Designing a minibinder against CutA

The target is the divalent-cation tolerance protein CutA from a candidate division WOR-3 bacterium: MREERFFVVYTTIGEKEEARKIAYHLLRKRLIACANIFPIDSLYWWQGKIEKGREFGLFLKTKGSRYKALEKEVKKVHPYKIPCILAFEIKKGEKNYLHWIKSEVI

Our starting binder has 71 residues: NPLEKIIKRFDKIFEILEEILEILDKLEGEVKNDGESRKEIRELKDMVMYVYDQALLVDKELRRLKSPKRR

Co-folded model of the target and the binder:
């Protein structure tokens, strides 16, 4: 029997309203069960310089069978040319919480 | 400035679309024993989501124009 894997997918974006709309979109499409949105300070290499700025991070909670669809949809709507889209597999989680993720992601 | 005004108006359009979807969710719950009415509400939600999807693609391009030199 195949077990479901669970992921936290991390992405970042420049404005809170952008983050909120992307999260709402992904929720309506049932690609995620939850989005956590938080302000961040970013430093990163870009075109030979260290860029600095305030951004917003998103933790997107989903199941492994939907990861590729989630990645595709984020790439489709994300305004960055090279968006941060990183998946972290949840190796352990509280059982009822993981069941909830599985039930909300369709 | 004019681009930023357009973006802000578009944000308000998103708020209205979200409100409509949430009202449709409530109506679907109220008619849970009427399969035909629930189907019609789901079809209407699909239509609103299509508009939302198209609006989000436009919003993506507006945001790129606002900040053309960002990653």
């Amino acid at each position: 029997m195949r077990e479901e894997r669970f992921f936290v997918v991390y992405t970042t974006i420049g404005e809170k309203e952008e983050a909120r709309k992307i999260a709402y979109h992904l929720l309506r499409k049932r690609l995620i069960a939850c989005a956590n949105i938080f302000p961040i300070d970013s430093l990163y290499w870009w075109q030979g310089k260290i860029e600095k700025g305030r951004e917003f991070g998103l933790f997107l909670k989903t199941k492994g069978s939907r990861y590729k669809a989630l990645e595709k949809e984020v790439k489709k709507v994300h305004p960055y040319k090279i968006p941060c889209i990183l998946a972290f597999e949840i190796k352990k989680g509280e059982k009822n919480y993981l069941h909830w993720i599985k039930s909300e992601v369709i | 400035n004019p681009l930023e005004k357009i973006i802000k108006r578009f944000d308000k359009i998103f708020e209205i679309l979200e409100e409509i979807l949430e009202i449709l969710d409530k109506l679907e719950g109220e008619v849970k024993n009427d399969g035909e009415s629930r189907k019609e509400i789901r079809e209407l939600k699909d239509m609103v989501m299509y508009v939302y999807d198209q609006a989000l693609l436009v919003d993506k391009e507006l945001r790129r124009l606002k900040s053309p030199k960002r990653r």

Let's look at the site. One target helix presents E17, E18, R20, K21, Y24, H25, R28 and K29, with E15 just before it. A neighboring helix supplies K76 and V77 and leads into a loop containing P79 and Y80. The binder lays both of its helices across this largely charged surface, and its tail reaches target Y44, W46 and E55.

All the structures and outcomes here are model predictions, with no experimental measurement behind them. Each step makes substitutions in the current lead, the best design so far, and is compared with it.

Step 1. We begin with L56->W in the binder's second helix, where leucine rests against target H25 and V77. The prediction is a large loss in affinity relative to the starting design. Tryptophan contacts target K21, I22 and V77, hydrogen bonding to the V77 backbone, but leaves H25. Binder Y52, L57 and R64 also lose packing, so the bulky ring probably pushes its neighbors out of place.

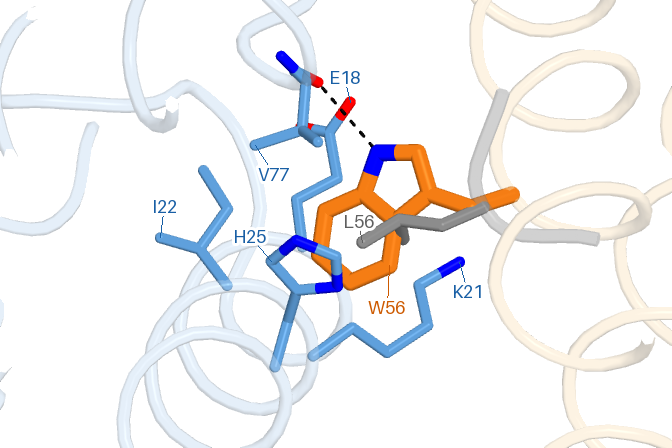
L56->W near target K21, I22, H25 and V77, with the old side chain in gray, the new one in orange and target residues in blue. In every panel, a dashed line is a polar contact in that particular model; the description keeps to bonds found in a majority of the models.

Step 2. Next is L21->F in the first helix, where leucine lies against target Y24 and R28. This sequence is predicted to bind more loosely. Phenylalanine keeps R28 but loses Y24, and that missing contact may be the cost. We keep leucine.

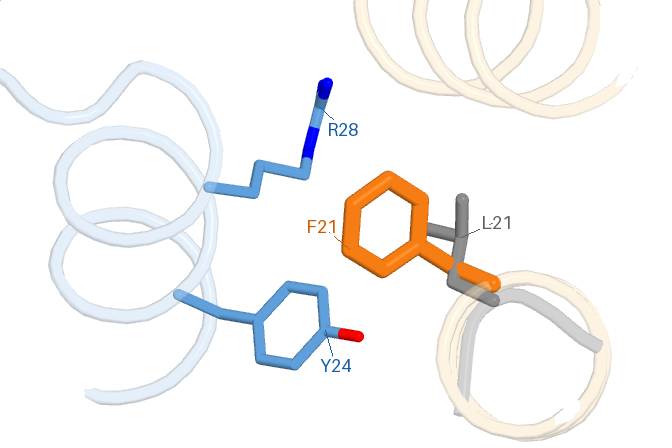
L21->F beside target Y24 and R28.

Step 3. Now take L21->H/R63->L. Binder L21 touches target Y24 and R28, while R63 forms a salt bridge with target E15, leans on E18 and sits near the like-charged K21. The variant seems, in the model, to bind far less strongly. It has no reliable placement on the target, so we cannot read its contacts or blame either substitution alone.

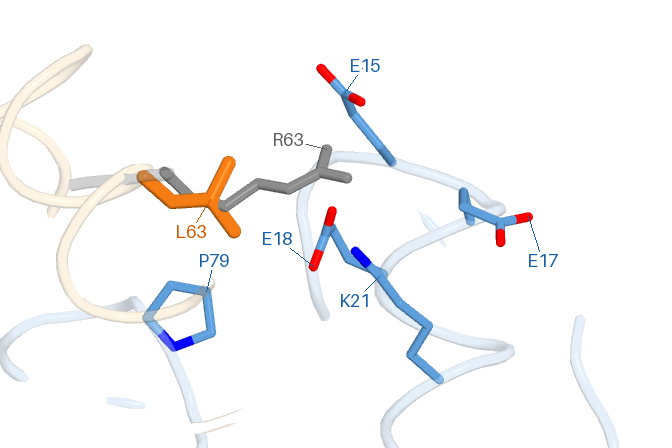
R63->L with target E15, E18, K21 and P79.

Step 4. E18->D shortens a first-helix glutamate that pairs with target R20 and lies against Y24. We get a large predicted loss in affinity, and the binder's position is again uncertain. Aspartate keeps the charge, so the problem may be its shorter reach or its weaker preference for helices.

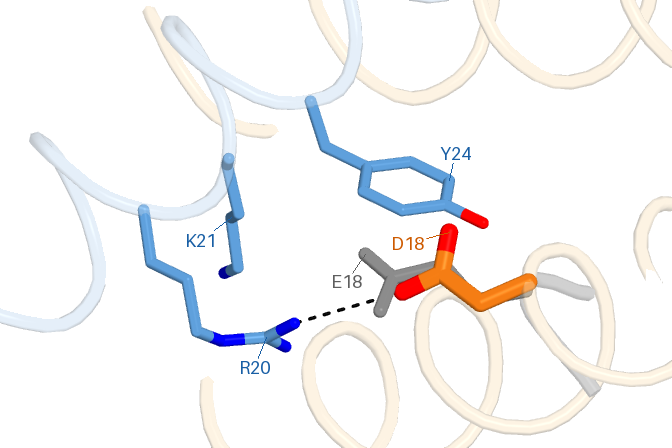
E18->D near target R20, K21 and Y24.

Step 5. R63->Y replaces the second-helix arginine that contacts target E15 and E18, close to K21. The sequence is predicted to bind more tightly. Tyrosine gives up the salt bridge and rests against target E15 and E18. It plausibly helps by covering their side chains without putting a positive charge beside target K21. This becomes the current lead.

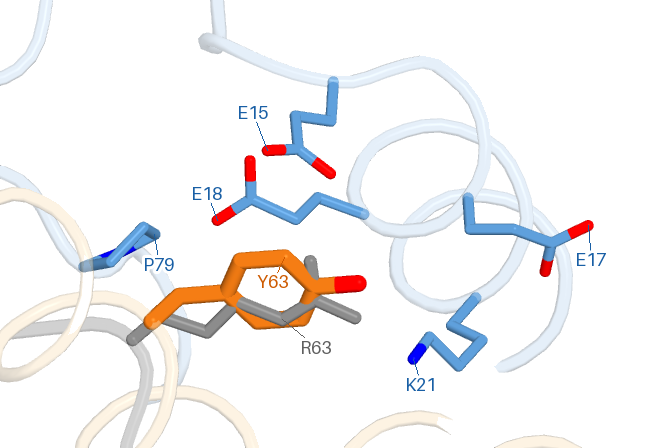
R63->Y with target E15, E18 and K21.

Step 6. I7->R changes a first-helix residue that has no lasting contact with the target. The variant appears, by computation, to bind less strongly. Arginine makes salt bridges to target E15 and E18, while binder D59 now sits near the like-charged target E18. Exposed salt bridges often earn little, and isoleucine may help hold the binder's helices together, but the contacts leave the cause open.

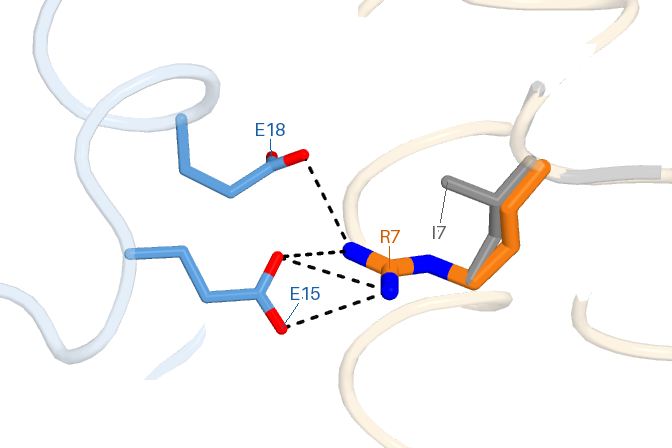
I7->R beside target E15 and E18.

Step 7. M49->N/D53->E alters the second helix. Methionine rests on target R28, while aspartate hydrogen bonds to target H25 and pairs with K29. The prediction is a gain in affinity over the current lead. N49 only grazes target R28. E53 loses the hydrogen bond but stays against target H25 and bridges both K29 and K76, despite nearby E73. That extra reach is a plausible explanation, though this step cannot separate the substitutions. We carry both forward.

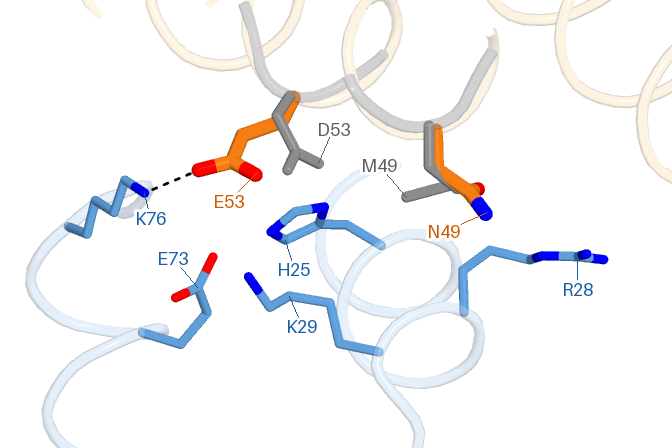
M49->N/D53->E among target H25, R28, K29, E73 and K76.

Step 8. D11->A replaces a first-helix aspartate that pairs with target K21 and lies near the like-charged E17. This sequence is predicted to bind more loosely. Alanine makes no lasting target contact, and the binder's tail loses a backbone hydrogen bond to target I82. A polar partner for target K21 seems worth more than relief from E17.

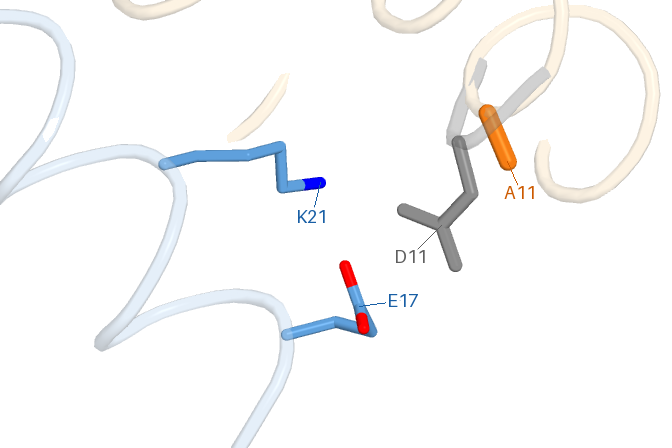
D11->A near target E17 and K21.

Step 9. Consider E15->Q/Y63->R. The binder's E15 only brushes target R20, and Y63 covers target E15 and E18. The modelled variant seems to bind less strongly. Q15 remains marginal, while R63 pairs with both target glutamates but brings positive charge back beside K21. Given step 5, arginine is the likelier cause, although we have no test of Q15 alone.

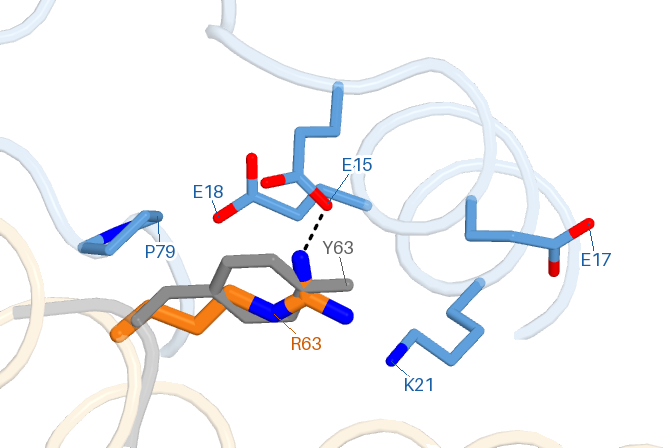
Y63->R with target E15, E18 and K21.

Step 10. I7->R/V58->I changes a residue in each helix, neither in regular contact with the target. The prediction is a loss in affinity. R7 again pairs with target E15 and E18, and I58 makes no lasting contact. The result resembles I7->R alone, so we learn little about position 58.

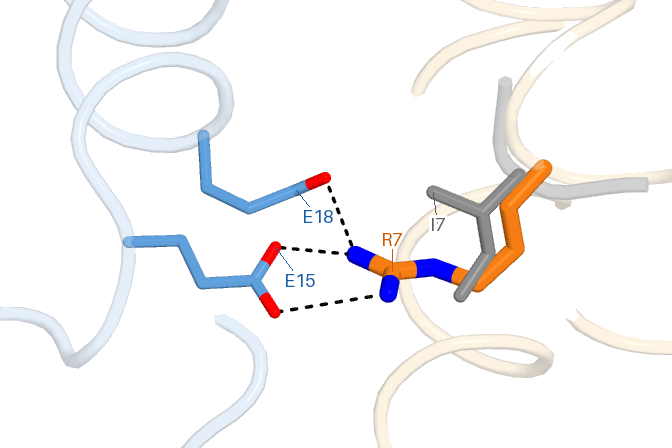
I7->R near target E15 and E18.

Step 11. We return to L21->F, now in a lead containing N49, E53 and Y63. Leucine still touches target Y24 and R28. Predicted binding is about as tight as before. This time phenylalanine keeps both partners, though binder E18 loses a backbone hydrogen bond to target Y24. The contrast with step 2 suggests that the ring is tolerated when the surroundings let it reach Y24. The current lead stays.

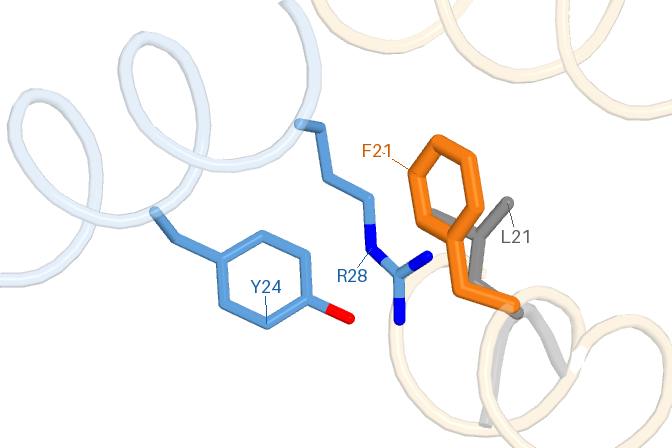
L21->F with target Y24 and R28.

Step 12. Next comes E18->D/E53->R. Binder E18 engages target R20 and Y24, while E53 lies on target H25 and bridges K29 and K76. In the model, the variant seems to bind far less strongly. D18 switches to target R28, and R53 stays on H25 but trades the lysines for E73. Binder D25 loses target R28, and binder Y52 loses Y24. Either substitution could contribute.

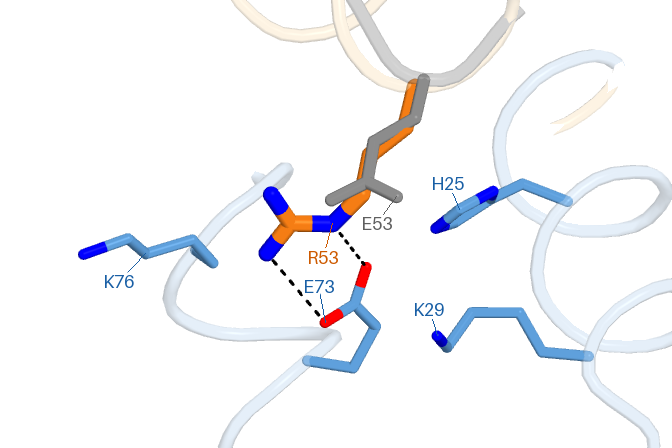
E53->R among target H25, K29, E73 and K76.

Step 13. Here is E18->D by itself in the current lead, replacing the glutamate that contacts target R20 and Y24. The prediction is a large loss in affinity. Aspartate again pairs with target R28, and the same D25 and Y52 contacts disappear from the binder. The shorter acid apparently cannot hold this part of the interface in place. It suffices for a loss like that in step 12, so the effect of R53 remains unknown.

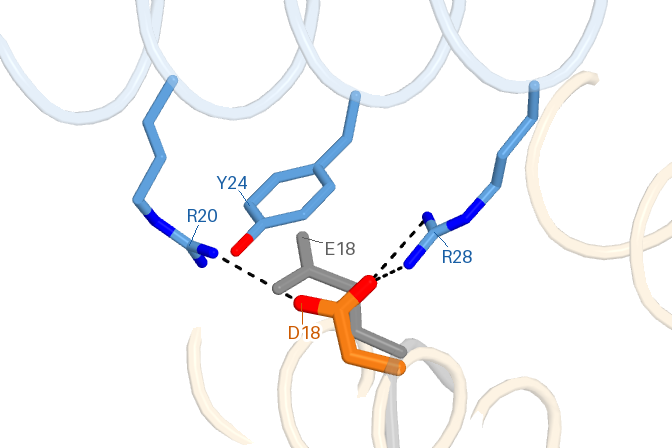
E18->D with target R20, Y24 and R28.

Step 14. I7->R/D59->S combines a change at the noncontacting isoleucine with one at the second-helix aspartate that pairs with target K21. The sequence is predicted to bind more loosely. R7 only grazes target E15, S59 only grazes target E18, and the salt bridge from position 59 is gone. That may matter, but I7->R already loses on its own.

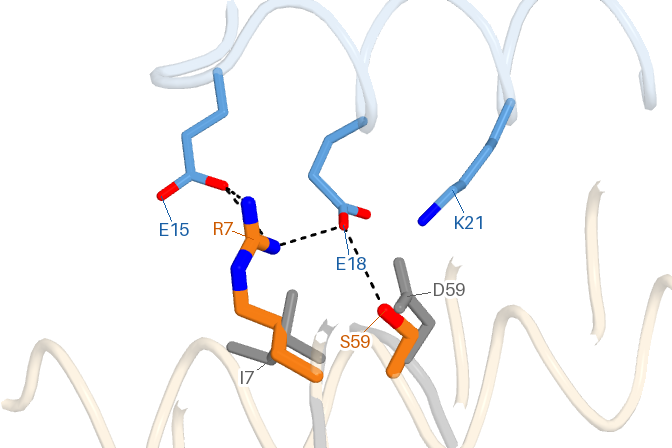
I7->R/D59->S near target E15, E18 and K21.

Step 15. N49->M puts the original residue back where asparagine has only a glancing contact with target R28. The variant seems to bind about as strongly in the model. Methionine settles against R28 again, with no clear benefit. This points to D53->E as the source of the gain in step 7. We keep N49.

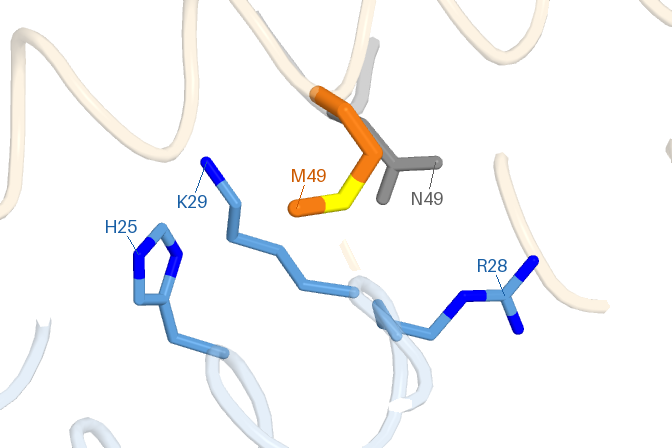
N49->M near target H25, R28 and K29.

Step 16. Y63->I replaces the ring that lies over target E15 and E18. The prediction is parity in affinity with the current lead. Isoleucine contacts target E18 and P79, while binder K66 loses its salt bridge to target E15. An uncharged side chain that packs well seems sufficient here, aromatic or otherwise. Tyrosine stays.

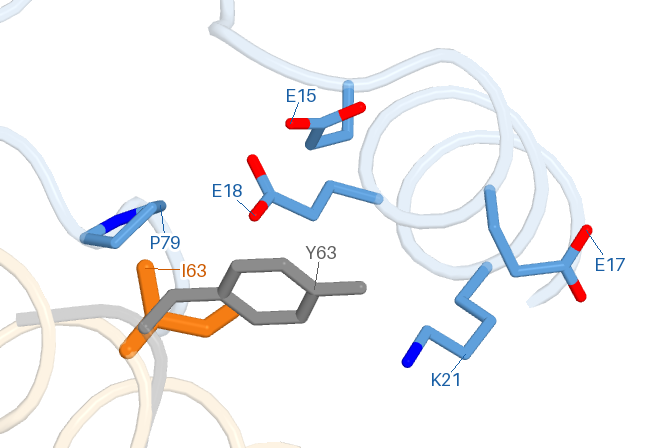
Y63->I with target E15, E18, K21 and P79.

Step 17. Now try I7->R/R64->I. Binder I7 has no regular target partner, while R64, in the second helix, rests on target P79 and hydrogen bonds to its backbone. This sequence is predicted to bind more loosely. R7 pairs with target E15 and E18, and I64 keeps the packing but cannot make the hydrogen bond. With R7 present, we cannot tell what that bond is worth.

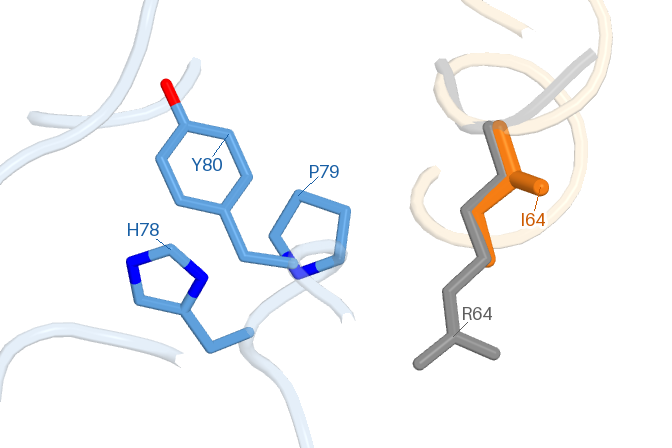
R64->I beside target H78, P79 and Y80.

Step 18. L21->F/K45->Q changes the leucine on target Y24 and R28 and a second-helix lysine near the like-charged R28. The modelled variant seems to bind about as strongly. F21 keeps both partners, and Q45 only skims target R28. Since L21->F alone makes no clear difference in this lead, removing the apparent repulsion seems to buy little. Neither substitution is kept.

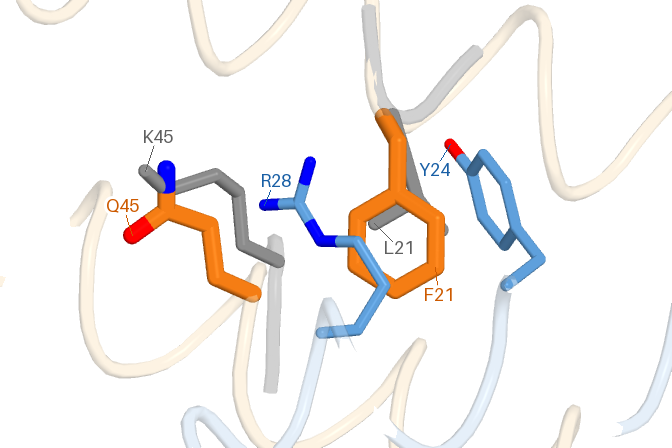
L21->F/K45->Q with target Y24 and R28.

Step 19. In D11->N/L21->F, the outgoing aspartate pairs with target K21 near E17, and the leucine touches target Y24 and R28. The prediction is parity in affinity. F21 keeps its partners, and N11 hydrogen bonds to target K21. Set beside the alanine in step 8, this suggests that a neutral polar contact can stand in for the salt bridge. The current lead is unchanged.

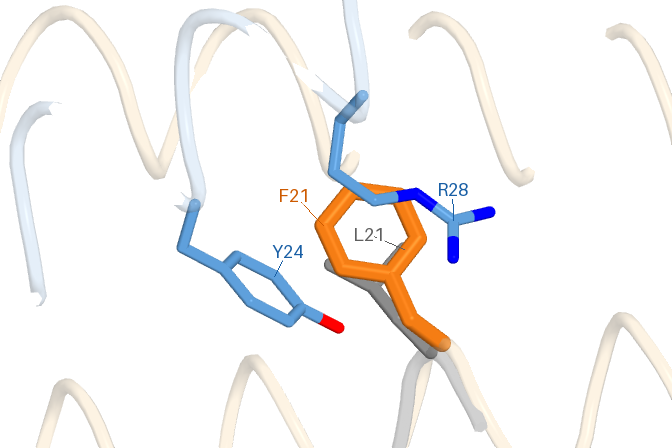
L21->F beside target Y24 and R28.

The best design overall comes from step 7 and carries M49->N/D53->E/R63->Y. It is predicted to bind far more strongly than the start, with a confidently modelled interface.

Its sequence is: NPLEKIIKRFDKIFEILEEILEILDKLEGEVKNDGESRKEIRELKDMVNYVYEQALLVDKELYRLKSPKRR

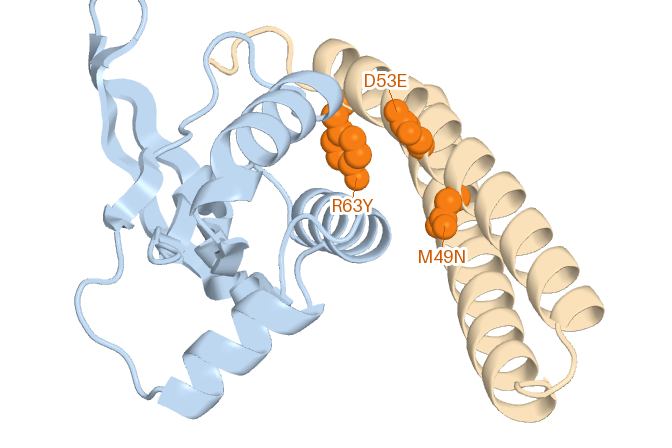
The whole final complex, with the target in pale blue, the binder in pale orange and the side chains that differ from the start as orange spheres.

So what does this target want? The predictions favor acids with enough reach to meet its basic residues. Binder position 18 needs glutamate, which spans target R20 and Y24, and glutamate at 53 reaches both target K29 and K76. Target K21 favors a polar partner at binder position 11, either aspartate or apparently asparagine. Binder D25 and D59 supply further salt bridges, though neither is changed on its own.

For packing, the predictions favor leucine at binder position 56, against target H25 and V77, and an uncharged tyrosine or isoleucine at 63, beside target E18. Position 21 suits a hydrophobic side chain touching both target Y24 and R28, with leucine more dependable than phenylalanine. Positions 45 and 49 appear more forgiving. Binder F14, Y52, K60 and the tail also contact the target, but go untested.

Finally, the predictions argue against tryptophan at binder position 56, aspartate at 18, alanine at 11, and arginine at 7 or 63. Those arginines can form attractive-looking salt bridges and still lower predicted affinity, so judge each new contact together with what its side chain replaces and disturbs.